Biochemist: The target is the cyanophage baseplate Pam3 plug gp18 domain-containing protein from Burkholderiaceae.

Target sequence: MIQIPLDAIPNQSLSIRLDSRRYEITVQALSGMIAATIARDGEMLVQGIRCAAGTPVLPFRYLEDGAGNFVFLTEDEEYPDYTKFNSTHQLVYLSGAELAQVRQ

Starting minibinder sequence: QSMMEALAALYKVVKANLNNHEAVKAYARKLARSLKGDPDRFKFFKLIVKSARNKNALRFFFGPSIESEKELETIAEIFSDVVEVFEEVGAQ

The two are predicted to dock like this:
């Protein structure tokens, strides 16, 4: 499980290698919620998807394409809040192998 | 032991003890004490178990093994008990 290094700011983009794939991650505060845009190896997977805690950012398993997925962890049923990034609200990546361990 | 291995092992104990919350709490207490030696791991795993009270998170992590909405509610309640154990151990 890898913590994605988000700053406590409303809009940001970063590039990160995960499972030998290059992910481009954009996180934006929109209408009191977080929207995520994810590209992998130059291919758009999701654009402006609204994020809820515990809900996978890639909403369909075929988008994982043998790699992992992203989820926001919060202390309760709170929606992700950018002011709490890198404290009690964290975006995490789970590899395909890690997901297989818990989906059994 | 990785965080995902610890979560998967905890979930197996939860699934085996849906009507025995004390067995789960006893396991959770041992797990929390074993993690307490590393404050960053303890804090991160506590965030994971707090998140597992959310039914969407439970469906994301364990959906294939959850047999009914009633079972999902029971698992969420047991994860609330686990959170209480982690809070108790963390305060010691």
């Amino acid at each position: 499980m890898i913590q994605i290094p988000l700053d406590a700011i409303p809009n940001q983009s970063l590039s990160i290698r995960l499972d030998s794939r290059r992910y481009e991650i954009t996180v934006q505060a929109l209408s009191g919620m977080i929207a995520a845009t994810i590209a992998r190896d130059g291919e758009m997977l999701v654009q402006g998807i609204r994020c809820a805690a515990g809900t996978p950012v890639l909403p369909f398993r075929y988008l994982e394409d043998g790699a992992g997925n992203f989820v926001f962890l919060t202390e309760d049923e709170e929606y992700p809040d950018y002011t709490k990034f890198n404290s009690t609200h964290q975006l995490v990546y789970l590899s395909g192998a890690e997901l297989a361990q818990v989906r059994q | 032991q990785s965080m995902m291995e610890a979560l998967a092992a905890l979930y197996k104990v939860v699934k085996a003890n849906l009507n025995n919350h004390e067995a789960v709490k006893a396991y959770a207490r041992k797990l929390a004490r074993s993690l307490k030696g590393d404050p960053d791991r303890f804090k991160f795993f506590k965030l994971i178990v707090k998140s597992a009270r959310n039914k969407n998170a439970l469906r994301f992590f364990f959906g294939p093994s959850i047999e009914s909405e009633k079972e999902l509610e029971t698992i969420a309640e047991i994860f609330s008990d686990v959170v209480e154990v982690f809070e108790e151990v963390g305060a010691q």

Structural biologist: All structures and binding outcomes here are predictions, with no measurements behind them.

Biochemist: M4L changes a methionine in binder helix 1 that lies against target M1, L94, E98 and V102. Would it disrupt binding?

Structural biologist: No, predicted binding improves greatly, and this mutant becomes the baseline. The leucine meets target E98, Q101 and V102. A shorter, less flexible hydrophobic side chain probably settles more easily against this target helix.

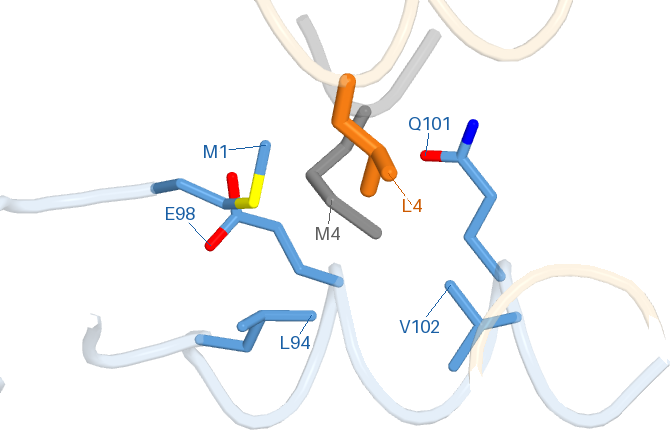
M4L is shown with the old side chain in gray, the new one in orange, and target M1, L94, E98, Q101 and V102 in blue. Only one of the repeated predictions is pictured each time, with dashes for its possible hydrogen bonds; the discussion ignores those that don't recur across predictions.

Biochemist: Binder A57, in helix 4, only grazes target G54. Is A57N affinity-enhancing, affinity-reducing or neutral?

Structural biologist: Affinity-enhancing in the predictions, so it carries forward. The asparagine hydrogen-bonds to the backbone of target G54 and T74 and rests against L73. It likely helps by reaching groups that alanine cannot.

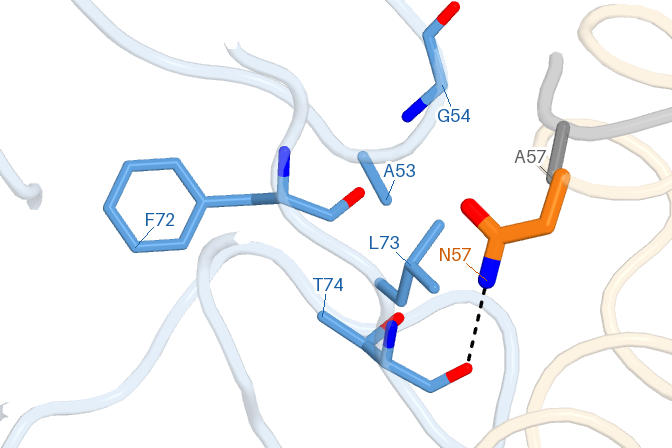
A57N is shown with target G54, L73 and T74.

Biochemist: N57L replaces that asparagine, with its bonds to target G54 and T74. Does it sacrifice binding strength?

Structural biologist: Yes, computed strength falls, and the baseline keeps asparagine. The leucine contacts target G54, V71 and L73, but its side chain cannot hydrogen-bond. In this background, the added nonpolar contact apparently does not repay that loss.

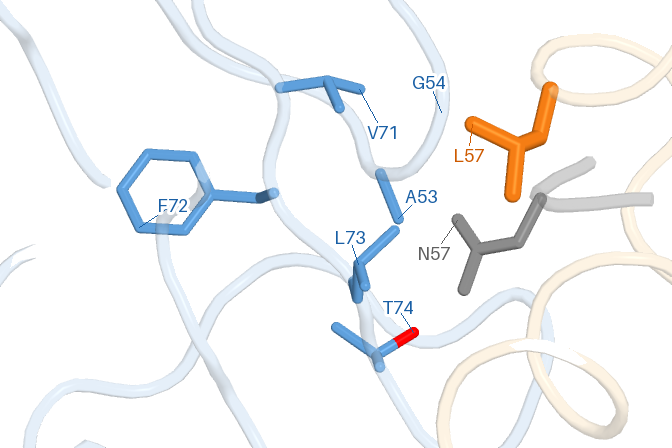
N57L is shown with target G54, V71, L73 and T74.

Biochemist: Binder E5, in helix 1, has no lasting contact with the target. Any binding penalty from E5S?

Structural biologist: None is predicted, and no bonus either, so the baseline stands. Serine also fails to engage the target, which probably explains the indifference.

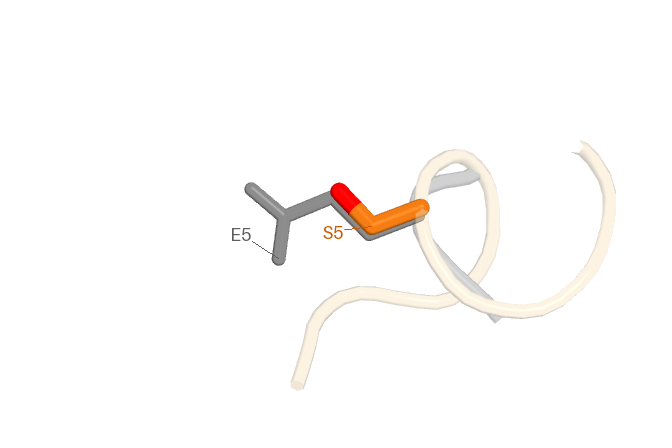
E5S is shown with no target residue close enough to draw.

Biochemist: Binder R53 forms a salt bridge with target E75, binder N54 hydrogen-bonds to target T74 and D76, and binder F60 covers target G54, P56, V71 and L94. Would R53K+N54H+F60L disrupt binding?

Structural biologist: Yes, predicted binding is severely disrupted, and the mutant is dropped. The binder cannot be placed reliably on the target, so there are no new contacts to interpret. Losing the aromatic ring or disturbing the polar bonds could matter, but no substitution can be singled out.

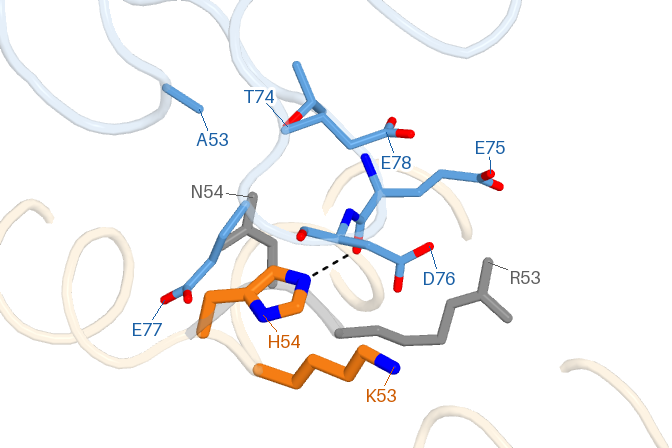
R53K and N54H are shown with target T74, E75, D76 and E77.

Biochemist: Binder L4 touches target E98, Q101 and V102, while binder N57 bonds to the backbone of target G54 and T74. How would you classify L4V+N57L?

Structural biologist: As enhancing predicted affinity, which makes it the baseline. The valine meets target M1, E98 and Q101. The leucine sits against target G54, V71 and L73, with a backbone-to-backbone hydrogen bond to G54. Since N57L alone is unfavorable, valine appears to supply the gain, at least alongside that leucine. Its smaller size may let the binder seat differently.

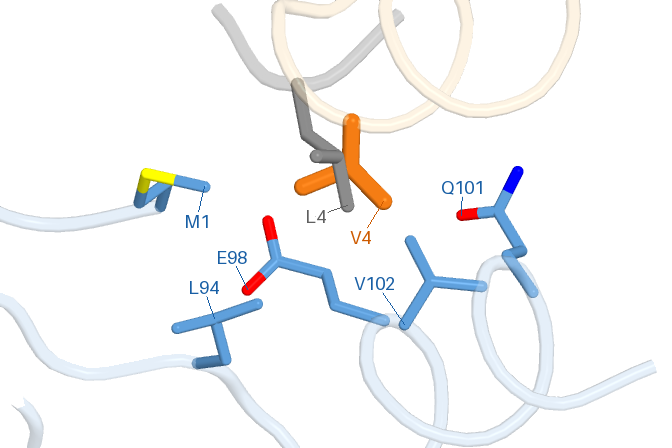
L4V is shown with target M1, E98, Q101 and V102.

Biochemist: Binder F44 contacts target M1, Q3 and V92, binder K50 pairs with target E75, and binder F60 lies on target P56, N69, V71 and L99. Does F44I+K50E+F60Y sacrifice strength?

Structural biologist: Yes, modelled strength drops sharply, so none is kept. The isoleucine touches target M1 and Q90, the glutamate sits near the like charges of target E75 and D76, and the tyrosine hydrogen-bonds to target E64, N69 and R103. Charge repulsion and lost aromatic packing are plausible costs, though their shares cannot be separated.

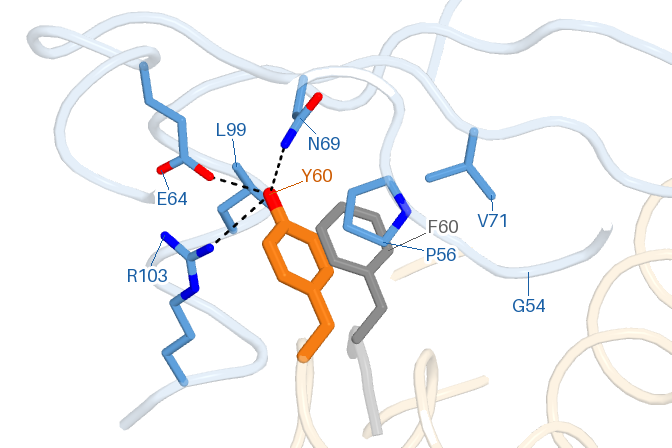
F60Y is shown with target P56, E64, N69, L99 and R103.

Biochemist: Binder V4 nestles against target M1, E98 and Q101. Any penalty from V4K?

Structural biologist: Yes, a large predicted penalty, and valine stays. The lysine touches target E98 and hydrogen-bonds to Q101, but loses M1. A long, charged side chain seems ill suited to this spot, even with a glutamate nearby.

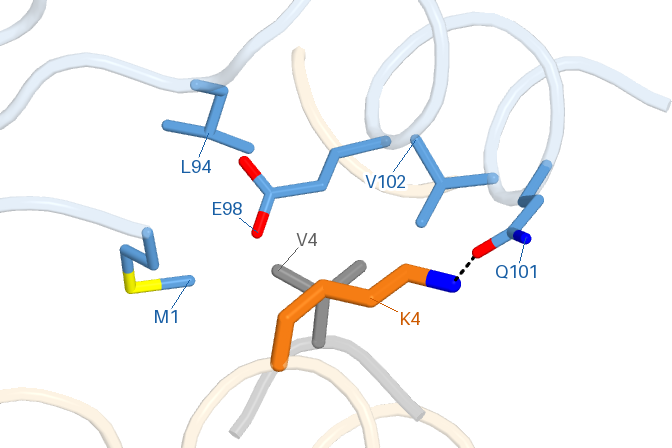
V4K is shown with target M1, E98 and Q101.

Biochemist: K50F replaces the lysine in binder helix 3 that forms a salt bridge with target E75. Would that disrupt binding?

Structural biologist: No, predicted binding looks undisturbed, and the baseline is unchanged. The phenylalanine still leans on target E75, and binder S51 gains a hydrogen bond to the backbone of target T74. The salt bridge may be worth little, or its loss may be offset.

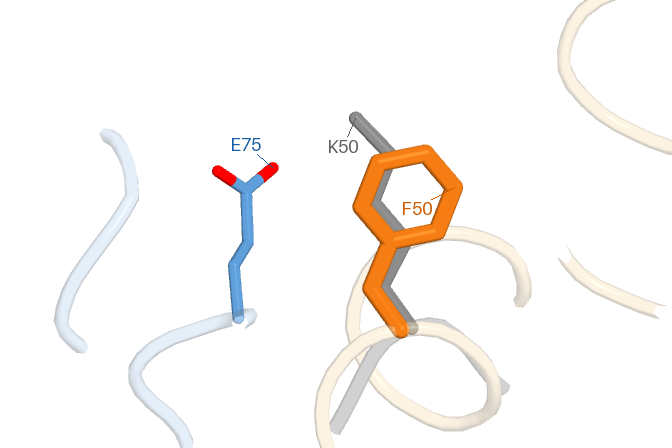
K50F is shown with target E75.

Biochemist: Binder M3 has no persistent target contact. Binder N54, in a loop, bonds to the backbone of target A53 and D76, and binder F61 touches target L94 and V102. Is M3I+N54K+F61L enhancing, reducing or neutral?

Structural biologist: It enhances computed affinity, and all three substitutions enter the baseline. The isoleucine just brushes target M1, the lysine hydrogen-bonds to the backbone of target E75 and E77, and the leucine retains target V102. A positive charge may suit that acidic loop, but the gain belongs to the three together.

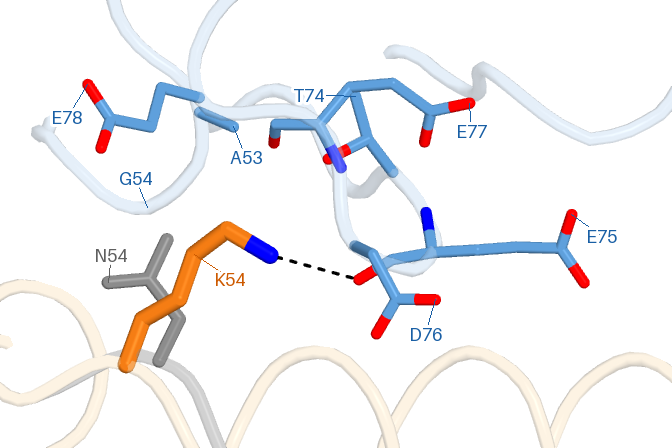
N54K is shown with target A53, E75, D76, E77 and E78.

Biochemist: Binder L47 fits among target L73, T74, E75, T88 and Q90. Binder F62 touches target V102, and binder P64 touches target R103. Does L47Y+F62Y+P64Q sacrifice strength?

Structural biologist: Yes, a great deal of predicted strength, so the baseline holds. Binder Y47 hydrogen-bonds to the backbone of target L73, T88 and Q90, binder Y62 stays on target V102, and binder Q64 bonds to target R61. Elsewhere, the salt bridge to target E75 and a backbone bond to T74 disappear. The bulkier, more polar residues may unsettle the fit, though none is tested alone.

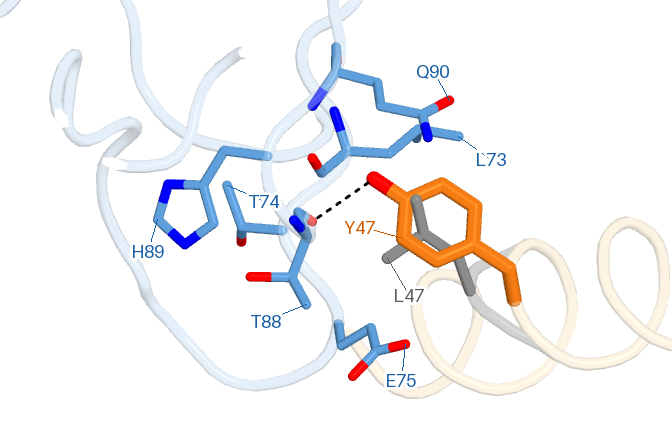
L47Y is shown with target L73, E75, T88 and Q90.

Biochemist: Binder S51, in helix 3, touches target L73 and bonds to the backbone of T74. Any penalty from S51T?

Structural biologist: Neither a penalty nor a bonus is expected, and serine remains. Threonine makes both of those contacts, presumably because it keeps the hydroxyl and there is room for its methyl group.

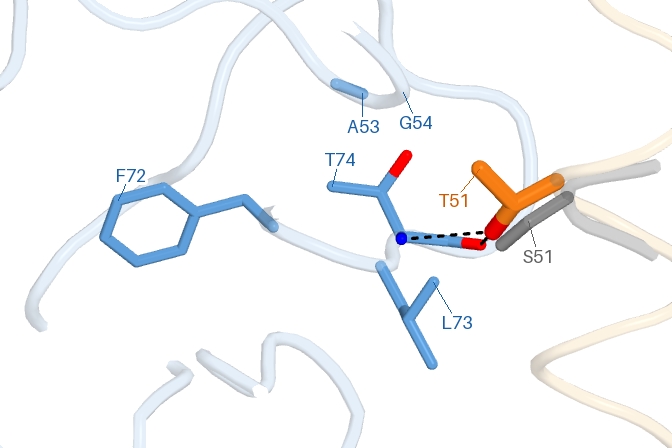
S51T is shown with target L73 and T74.

Biochemist: Binder A8, in helix 1, skims target Q101 and V102. Would A8S disrupt binding?

Structural biologist: No, modelled binding is about the same, and alanine is retained. Serine only grazes target Q101, so this position probably lies at the rim of the interface.

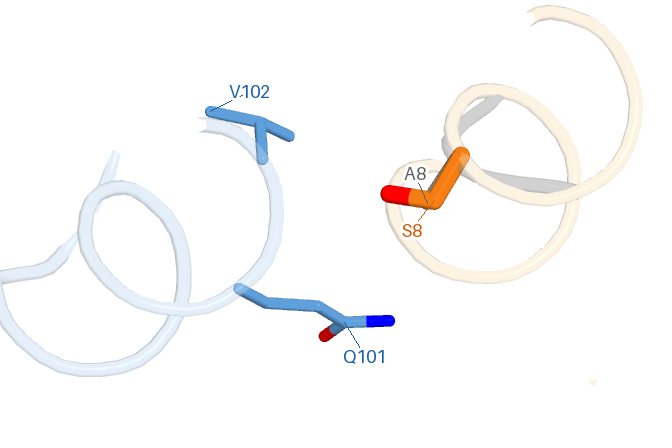
A8S is shown with target Q101 and V102.

Biochemist: A8L enlarges that same alanine beside target Q101 and V102. How would you classify it?

Structural biologist: Neutral for predicted affinity, leaving the baseline as it is. Leucine makes firmer contact with target Q101, but touching a polar side chain at the rim seems to earn little.

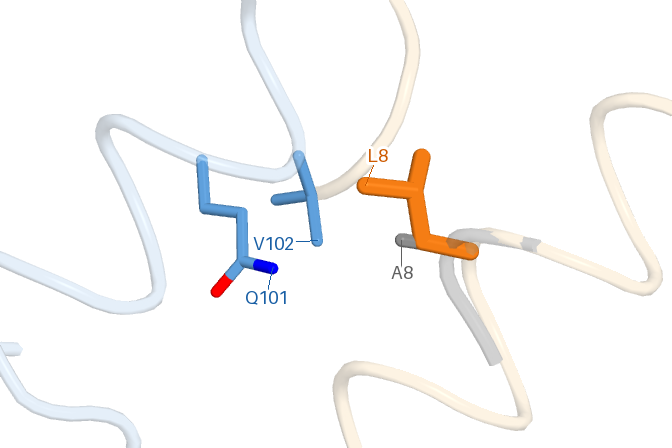
A8L is shown with target Q101 and V102.

Biochemist: In this baseline, binder V4 contacts target M1 and E98. Does V4Q sacrifice strength?

Structural biologist: Yes, predicted strength declines, so valine stays. Glutamine keeps both contacts and hydrogen-bonds to target Q101 and the backbone of E98, while contacts with target T88, V71 and R103 are lost elsewhere. The new bonds probably do not cover the cost of taking a longer, polar side chain out of water.

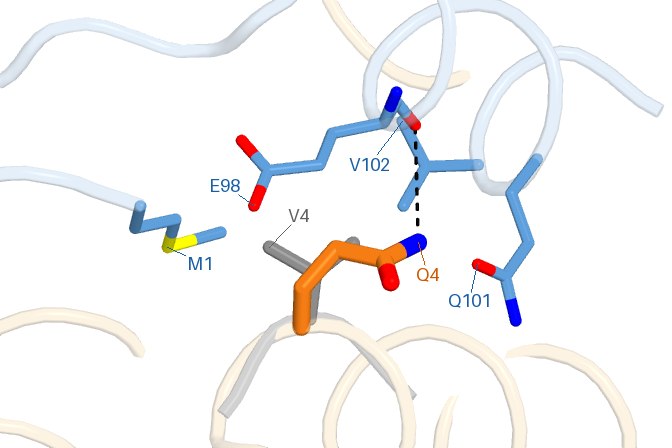
V4Q is shown with target M1, E98, Q101 and V102.

Biochemist: Binder K54 touches target A53 and bonds to the backbone of E75 and E77. Any penalty from K54Q?

Structural biologist: None in the predictions, nor any bonus, and lysine remains. Glutamine preserves both backbone bonds and adds a hydrogen bond to target T74. That suggests a positive charge is not essential here.

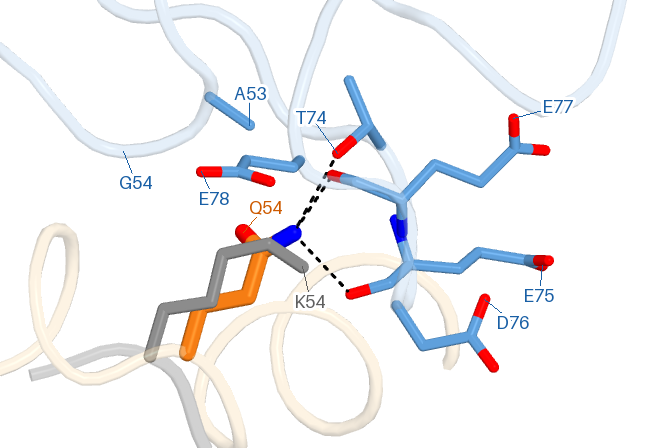
K54Q is shown with target A53, T74, E75 and E77.

Biochemist: Which design ranks highest overall?

Structural biologist: The one carrying M3I+M4V+N54K+A57L+F61L relative to the start. It is predicted to bind far better than the starting design, and its interface is modelled with confidence.

Its sequence: QSIVEALAALYKVVKANLNNHEAVKAYARKLARSLKGDPDRFKFFKLIVKSARKKNLLRFLFGPSIESEKELETIAEIFSDVVEVFEEVGAQ

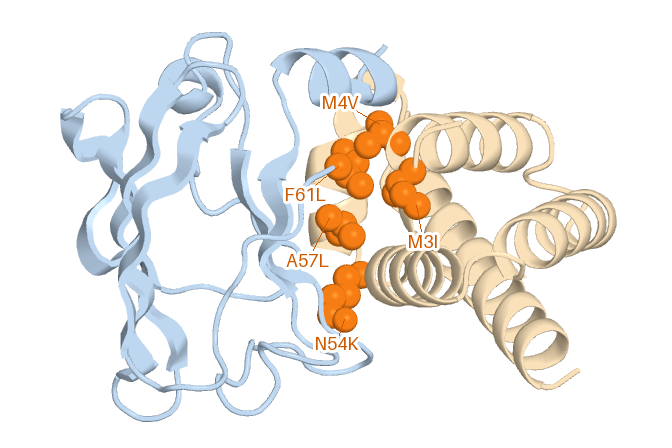
The final complex is shown with the target in pale blue, the binder in pale orange, and side chains that differ from the start as orange spheres.

Biochemist: So what does this target want from a binder?

Structural biologist: Most clearly, the predictions favor a compact hydrophobic residue at binder position 4, beside target M1 and E98. Leucine beats methionine, and valine does better than leucine when position 57 is also leucine. Position 57 needs judging in context, since asparagine outranks both alanine and leucine there when position 4 is leucine.

The favored design spreads nonpolar contact along helices 3 and 4. Binder F44 and I48 cover target M1, binder L47 and L57 meet target L73, binder F60 lies on target P56 and V71, and binder L61 and F62 touch target V102. Along the target loop from T74 to E77, it hydrogen-bonds to the backbone, with serine or threonine serving at binder position 51 and lysine or glutamine at 54. Binder positions 5 and 8 tolerate the substitutions tried, and 50 accepts phenylalanine.

The predictions argue against lysine or glutamine at binder position 4. More tentatively, because the evidence comes from combined substitutions, they discourage placing an acid beside target E75 and D76 or replacing binder F44, L47 or F60. Extra hydrogen bonds alone do not ensure better predicted binding.